# Tuning a minibinder against a Peptococcaceae phosphoesterase

The target was a phosphoesterase from Peptococcaceae, possibly a single domain of it, and the binder was a 69-residue miniprotein. Every structure and outcome described here was predicted by computer, and none was tested in the laboratory.

Target sequence: MRIGVFSDTHGDLSNVPIALSRMGRLDLVLHAGDCYGDIDQLRKLVDDIPVKGVLGNCDTWCGGPREEMFEAARKKIYLVHGHLYNIKNGFHKLFLRAEELGVDVVVYGHTHRAESLLYGNILMFNPGSISRPRNQDYPSYGMLEITEQKINHRIYYIEKAY

Starting design: MRVRPTTLDRRFAERITADVEELGPGEYRVLGIEVDPTDLSEEEFRELKRRAREIRERIERGELEELLQ

Modelled complex:
Amino acid sequence: MRIGVFSDTHGDLSNVPIALSRMGRLDLVLHAGDCYGDIDQLRKLVDDIPVKGVLGNCDTWCGGPREEMFEAARKKIYLVHGHLYNIKNGFHKLFLRAEELGVDVVVYGHTHRAESLLYGNILMFNPGSISRPRNQDYPSYGMLEITEQKINHRIYYIEKAY
Amino acid sequence: MRVRPTTLDRRFAERITADVEELGPGEYRVLGIEVDPTDLSEEEFRELKRRAREIRERIERGELEELLQ
């Protein structure tokens, strides 16, 4: 199962078509928040591919889920923005929540920094921001390829936007 | 074109793929960098990101052939 992963688009999806072209065939697209309102535009860009998204800290006026949990190839995925878990100060609160939930993967955002770390038995995966990277990072997105046997994870960096 | 730079550091071998456009003889533009963080520690992933940035800069300086040795 091939999953495209975006986060922290902040109203700017201009680099998403390039990312979609680079990733090729996808079965699912995730958006880890900021802003949930970008989901409608993202759905138009991916056409028939399902999109799951969550509320971020910038979402004050919209209904939508604060978190999502679902299965892909018998792996449990937890999708959450991370701001309520103080993710800028480290993984520990979010990791403890993921352990309670018994998930295999956490997809989060908020920091605008790509991260991919297997901590314990849980993959902590942040695609970074495709529009507003921080700390001199380039714009980024991620891909997960999930089978019953393994979870492949990749980070992609593209040219800086002007 | 997709390019996998050669490196002597086996921790990062085959973990960086650059998507490169040739603008003219010896002139290149990096369209993107794919990194593979599988089984890396947090510190090792920071180093991988740093090396990916260095590789981008070298390619854009025209040093692509040196990276393929």

The binder's third strand lay along a strand near the target's C terminus, with backbone hydrogen bonds from binder I33 and V35 to target Y157 and I155. Binder D19 formed a salt bridge with target R22, binder R29 with target E159, and binder E34 and D36 with target R154. Just beyond the strand, binder P37 rested against target S116 and H153. The binder's second helix covered the neighbouring surface, from the target's A114 and E115 across to Y138.

## Trial 1

Substituting R29K and G32A was predicted to boost binding. Both sit on the binder's third strand. Lysine kept the salt bridge to target E159 but lost arginine's packing there, while alanine's methyl group settled against target R22, which glycine had only grazed. Binder R56 also gained a hydrogen bond to the backbone of target Y157. The added methyl may have improved the fit, though neither substitution was tested alone. Both were carried forward.

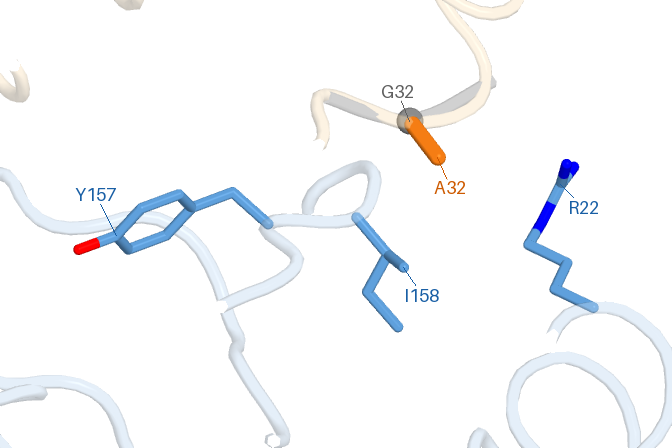
G32A near target R22, Y157 and I158, with the old side chain gray, the new one orange and target residues blue. Each close-up shows one of several predicted models, with close polar atoms joined by dashes; the discussion ignores those that don't recur across predictions.

## Trial 2

With L31I and E34V on the third strand, the modelled interface deteriorated sharply. Binder L31 had made only glancing contacts, but E34 had lain against target R154 and Y156 and paired with the arginine's charge. Valine cannot form that salt bridge, which may explain why the variant had no reliable placement.

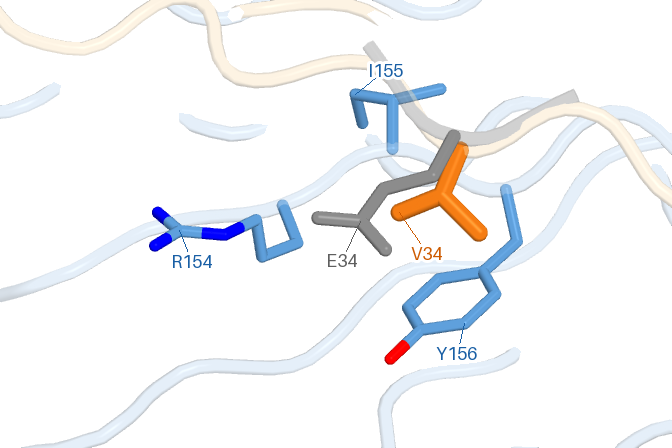
E34V beside target R154, I155 and Y156.

## Trial 3

Computed binding went down steeply with D36F and R56K, and no convincing complex emerged. Phenylalanine removed the loop aspartate that paired with target R154. On the second helix, lysine kept the charge but may not have reproduced arginine's contacts with target Y138 and the Y157 backbone. Either change could have been responsible.

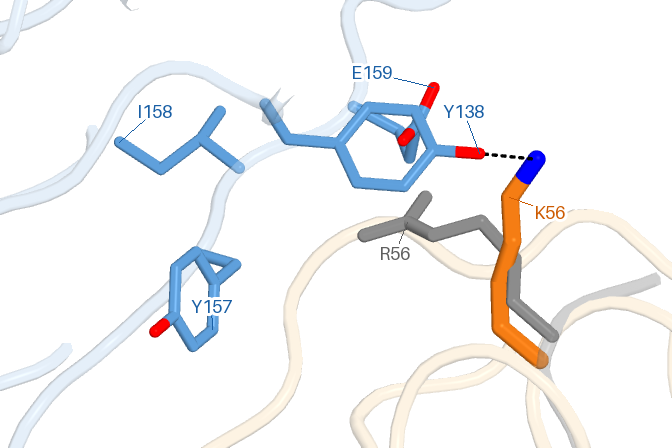
R56K among target Y138, Y157, I158 and E159.

## Trial 4

D19Y together with E34V was expected to reduce affinity greatly. Binder D19, on the second strand, had paired with target R22, and E34 with target R154. Both arginines thus lost an acidic partner, a plausible reason why the binder's position became uncertain.

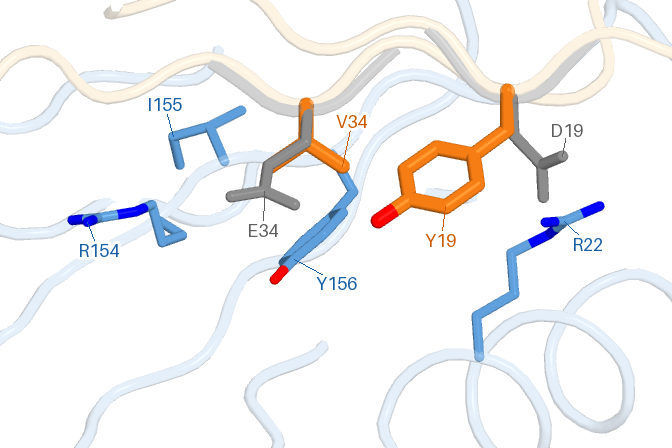
E34V and D19Y laid onto the earlier pose, near target R22, R154 and Y156.

## Trial 5

Predicted binding was much reduced by L31Y and K49F, leaving no trustworthy pose. The binder's K49, on the second helix, had leaned against target Y157, while L31 only brushed the target. Rigid rings may have fitted poorly where aliphatic chains had been, but the contacts did not establish a cause.

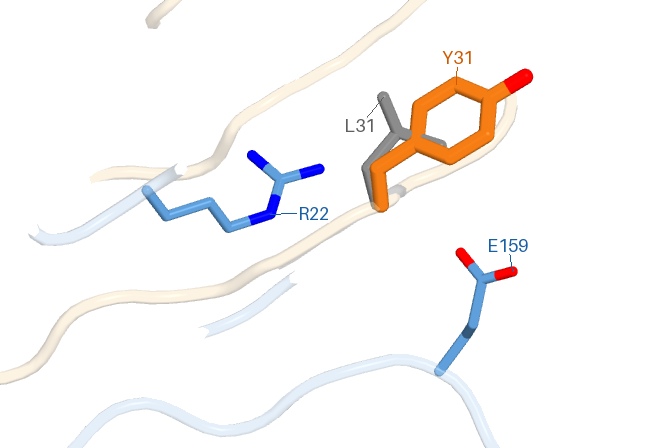
L31Y superimposed on the earlier pose, beside target R22 and E159.

## Trial 6

The pair A32R and R56Q was predicted to diminish binding. The new arginine lay against target R22 and Y156 and hydrogen-bonded to the R22 backbone, but binder D19 lost its salt bridge to R22. Glutamine stayed against target Y138 without the hydrogen bond to the Y157 backbone. The lost polar interactions probably outweighed the gains, which included binder R53 touching target Y138.

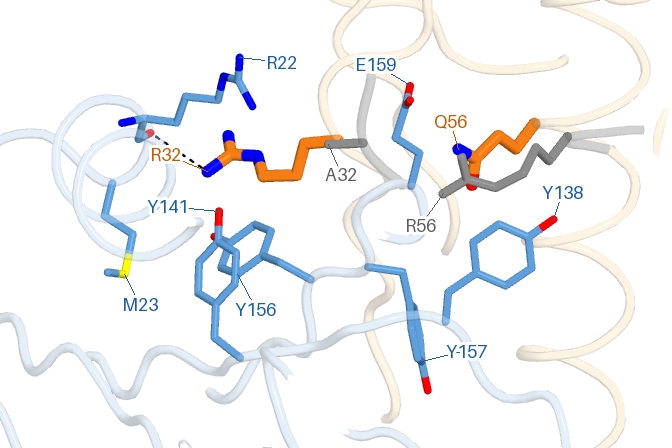
A32R and R56Q, with target R22, Y138, Y156 and Y157.

## Trial 7

On introducing I33Y and D36Y, computed binding fell a long way. Binder I33 had been hydrogen-bonded to target Y157 through its backbone. Tyrosine can make the same bonds, but its bulk may have disturbed the strand, while the other tyrosine removed a charge facing target R154. No dependable pose remained to distinguish these explanations.

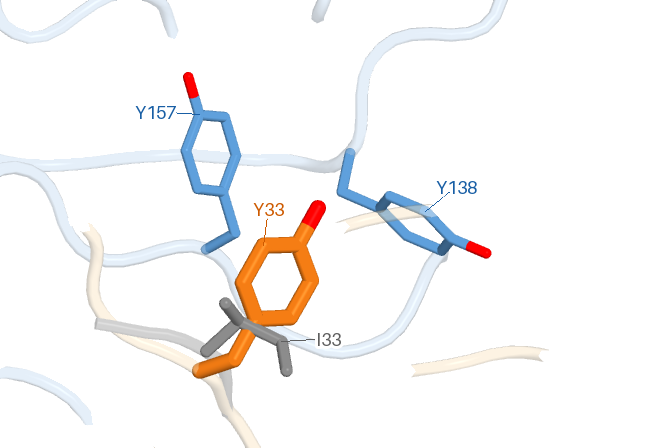
I33Y near target Y138 and Y157.

## Trial 8

K29S and E34R made the modelled interface deteriorate severely, and the binder could not be placed with confidence. Serine gave up the salt bridge to target E159. Arginine put a positive charge where glutamate had paired with target R154, so repulsion probably contributed.

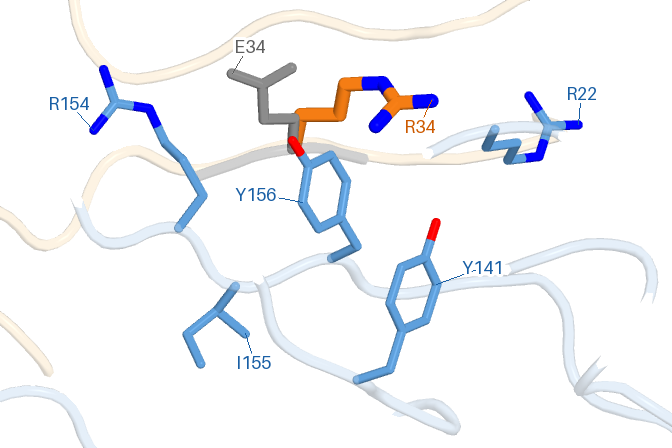
E34R overlaid on the earlier pose, near target R154, Y156 and Y141.

## Trial 9

The single substitution P37H was expected to reduce affinity drastically. Proline, in the loop after the binder's third strand, had nestled against target S116 and H153, and with histidine there was no credible pose. Proline's compact ring and restricted backbone may both have mattered here.

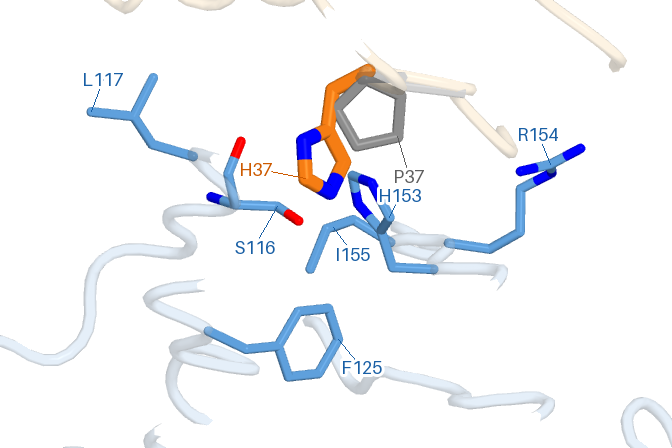
P37H placed on the earlier pose, among target S116, L117 and H153.

## Trial 10

With K29I and K49R, predicted binding was heavily reduced and the docking became unreliable. Isoleucine could not maintain the salt bridge to target E159. Arginine preserved the charge at binder position 49, next to target Y157, but its broader tip may have been awkward near the target's own R113. Their separate effects were unresolved.

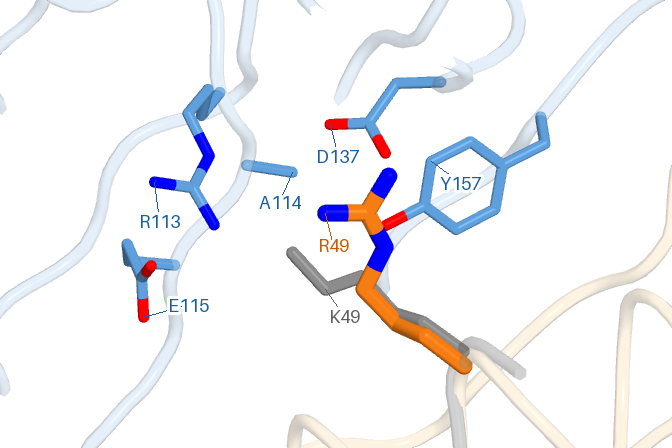
K49R laid onto the earlier pose, near target R113, E115, D137 and Y157.

## Trial 11

R56M alone was predicted to boost binding greatly. On the second helix, arginine had touched target Y138 and hydrogen-bonded to the Y157 backbone. Methionine gave up that bond but lay against target Y138, Y157, I158 and E159. Binder V30 also gained packing and a backbone hydrogen bond with target E159, and binder K49 bonded to the backbone of target A114.

A flexible, nonpolar chain apparently suited this aromatic and aliphatic niche better than a charged one. The polar lysine and glutamine had both appeared in poorer variants, although each came with another substitution. R56M joined the best design so far.

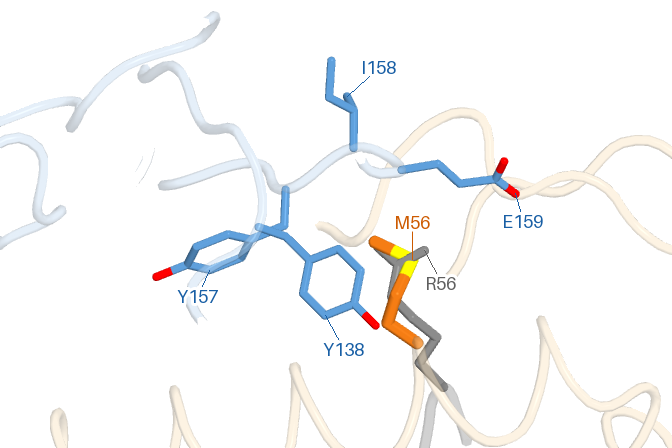
R56M among target Y138, Y157, I158 and E159.

## Trial 12

Computed binding dropped substantially with V30Y and D36Q. Tyrosine touched target I158 and E159, but the backbone hydrogen bond that valine had made to E159 was gone. Glutamine remained against target R154 without a salt bridge. Along the binder's second helix, E42 and F45 gained contacts while K49, R53 and M56 lost some, suggesting that the helix sat less well.

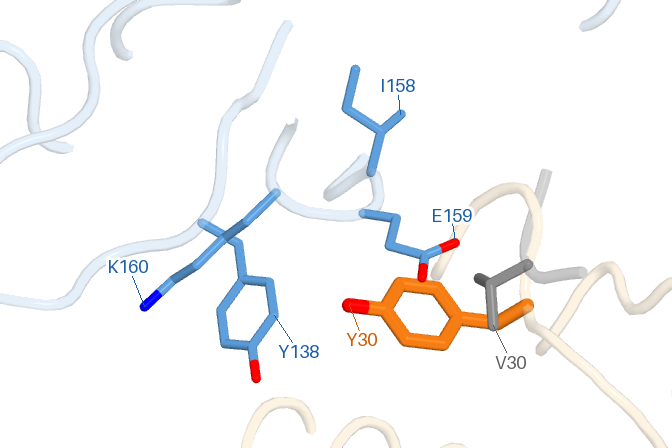
V30Y near target Y138, I158, E159 and K160.

## Trial 13

D19Q and I33T were predicted to diminish binding severely, and no reliable arrangement was found. Glutamine removed the charge that paired with target R22. Threonine put a smaller, more polar side chain on the strand residue bonded to target Y157, perhaps weakening the support for that pairing.

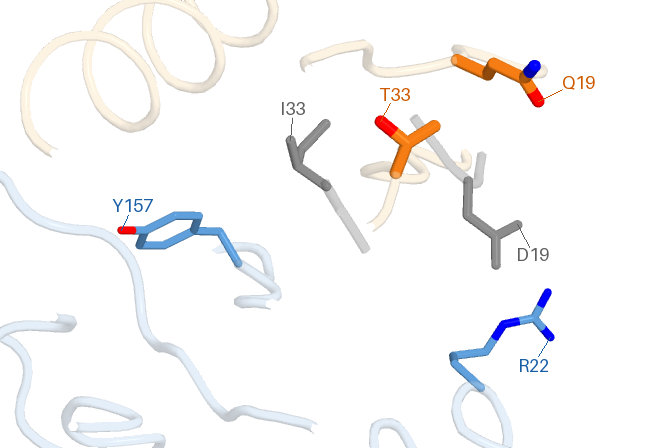
I33T and D19Q superimposed on the earlier pose, with target R22 and Y157.

## Trial 14

When D19Y was combined with E34F, the modelled interface deteriorated badly. Aromatic rings can stack against arginine, but here they replaced the binder's salt bridges to target R22 and R154, and the pose became uncertain. As in trial 4, the pair of lost charges was a likely cause.

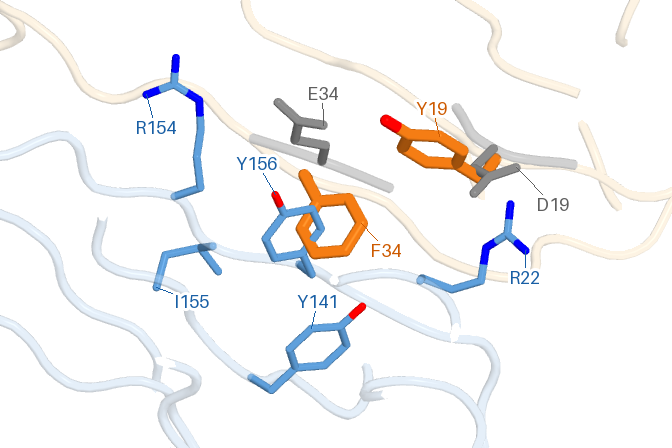
E34F and D19Y overlaid on the earlier pose, near target R22, R154 and Y156.

## Trial 15

T17I and I55V were expected to enhance affinity. Neither position, on the binder's second strand and second helix respectively, touched the target consistently before or after. The contacts therefore did not explain the gain, although a change in the binder's own packing was possible. Both substitutions were kept.

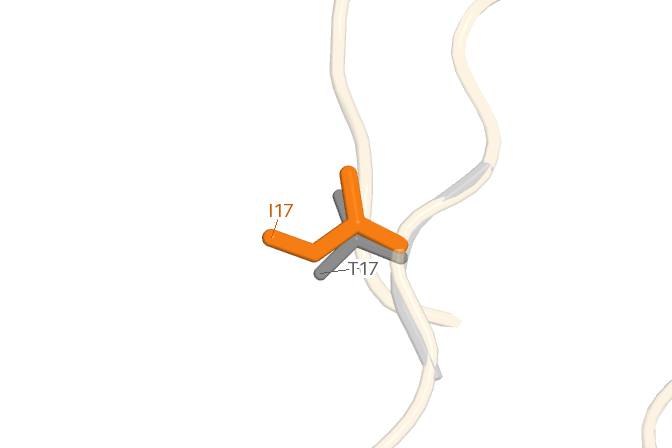
T17I, with no target residue close enough to be drawn.

## Trial 16

Predicted binding was strongly reduced with K29L and E42M, and the complex had no dependable pose. By this stage binder K29 only grazed target E159, and E42, on the second helix, only grazed target F91 and L117. Both substitutions traded a charge for a hydrophobic chain, but such faint contacts did not account for the size of the loss.

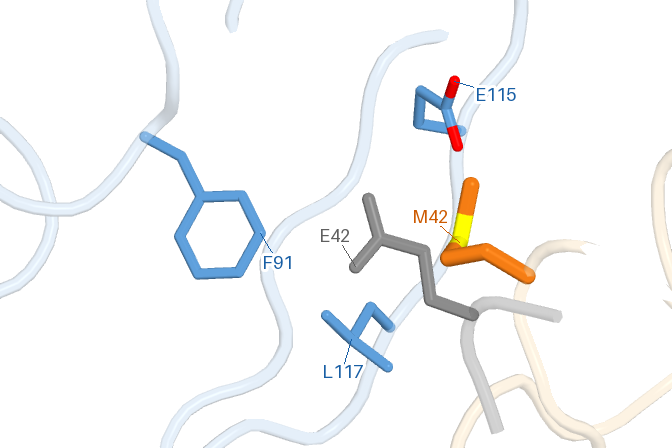
E42M placed on the earlier pose, near target F91, E115 and L117.

## Trial 17

With T38S alone, computed binding went down markedly. The binder's loop threonine had just brushed target H153 and R154, whereas serine made no lasting contact. The pose shifted, and packing was lost between binder E34 and target R154 and between binder E57 and target Y138. Threonine's methyl group may have helped shape the loop and so position the whole binder.

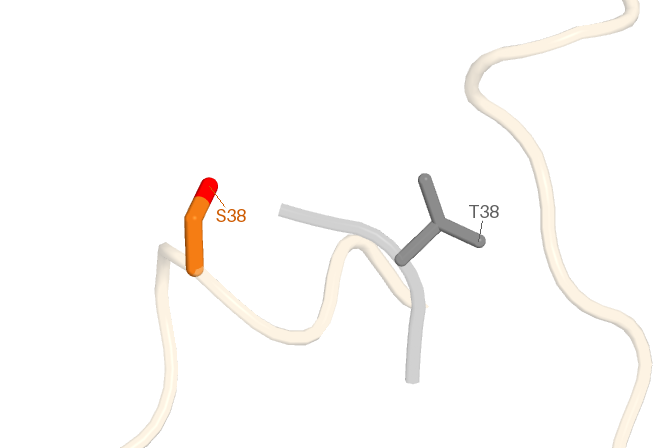
T38S with the old binder laid onto the new pose and no target residue near enough to draw.

## Trial 18

The neighbouring strand substitutions V30N and L31M were expected to reduce affinity considerably. In the best design so far, V30 lay against target E159 and bonded to it through the backbone, while L31 rested on target R22. Asparagine favors strands less than valine does and might have loosened this segment. Without a reliable pose, methionine's share was unknown.

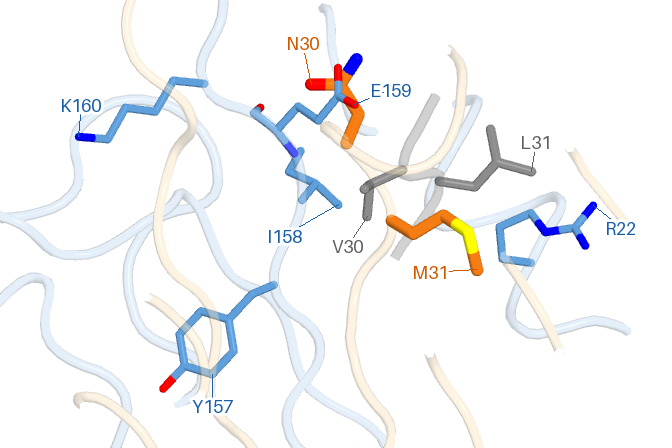
V30N and L31M laid onto the earlier pose, near target R22, I158 and E159.

## Trial 19

K49H left predicted binding essentially unchanged. Lysine had formed a salt bridge with target E115, bonded to the A114 backbone and touched Y157, but lay near the like-charged R113. Histidine instead made hydrogen bonds and packing contacts with target D137 and Y157, while binder F45 and A52 gained contacts with target A114 and Y157 respectively. The exchange appeared roughly even, and lysine was retained.

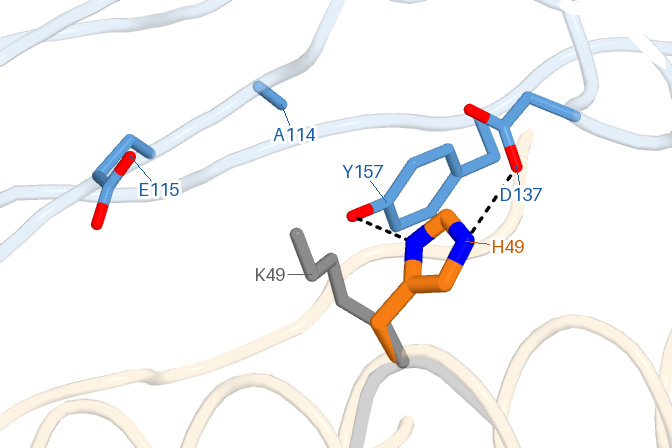
K49H among target A114, E115, D137 and Y157.

## The final design and what the target favors

The best design overall came from trial 15 and carried T17I, R29K, G32A, I55V and R56M. Its modelled interface was confidently placed, and its predicted binding was far better than at the start.

Final design: MRVRPTTLDRRFAERIIADVEELGPGEYKVLAIEVDPTDLSEEEFRELKRRAREVMERIERGELEELLQ

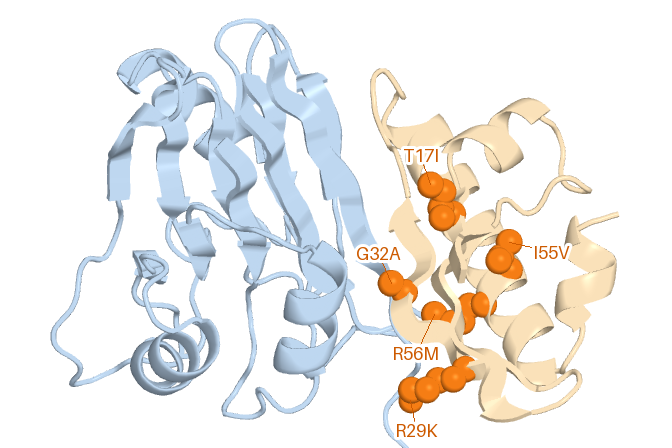
The final complex, with the target pale blue, the binder pale orange and side chains that differ from the start as orange spheres.

The predictions favored a binder strand paired with the target's I155 to E159, through the backbones of binder V30, I33 and V35, with aliphatic side chains along it. They also favored acids at binder positions 19, 34 and 36, facing target R22 and R154. Every variant that removed one fared much worse, though always with a second substitution present.

On the binder's second helix, the clearest preference was for flexible, nonpolar methionine at position 56, against target Y138, Y157, I158 and E159. Binder R53, E57 and E60 further surrounded target Y138, and position 49 accepted either lysine or histidine beside target Y157. Alanine at binder position 32, lysine at 29, isoleucine at 17 and valine at 55 were supported only as parts of pairs.

The predictions argued for keeping the binder's P37 and T38, since a single substitution at either was costly. More tentatively, they disfavored aromatic replacements along the pairing strand, neutral residues at position 29, and new positive charges beside target R22 or R154.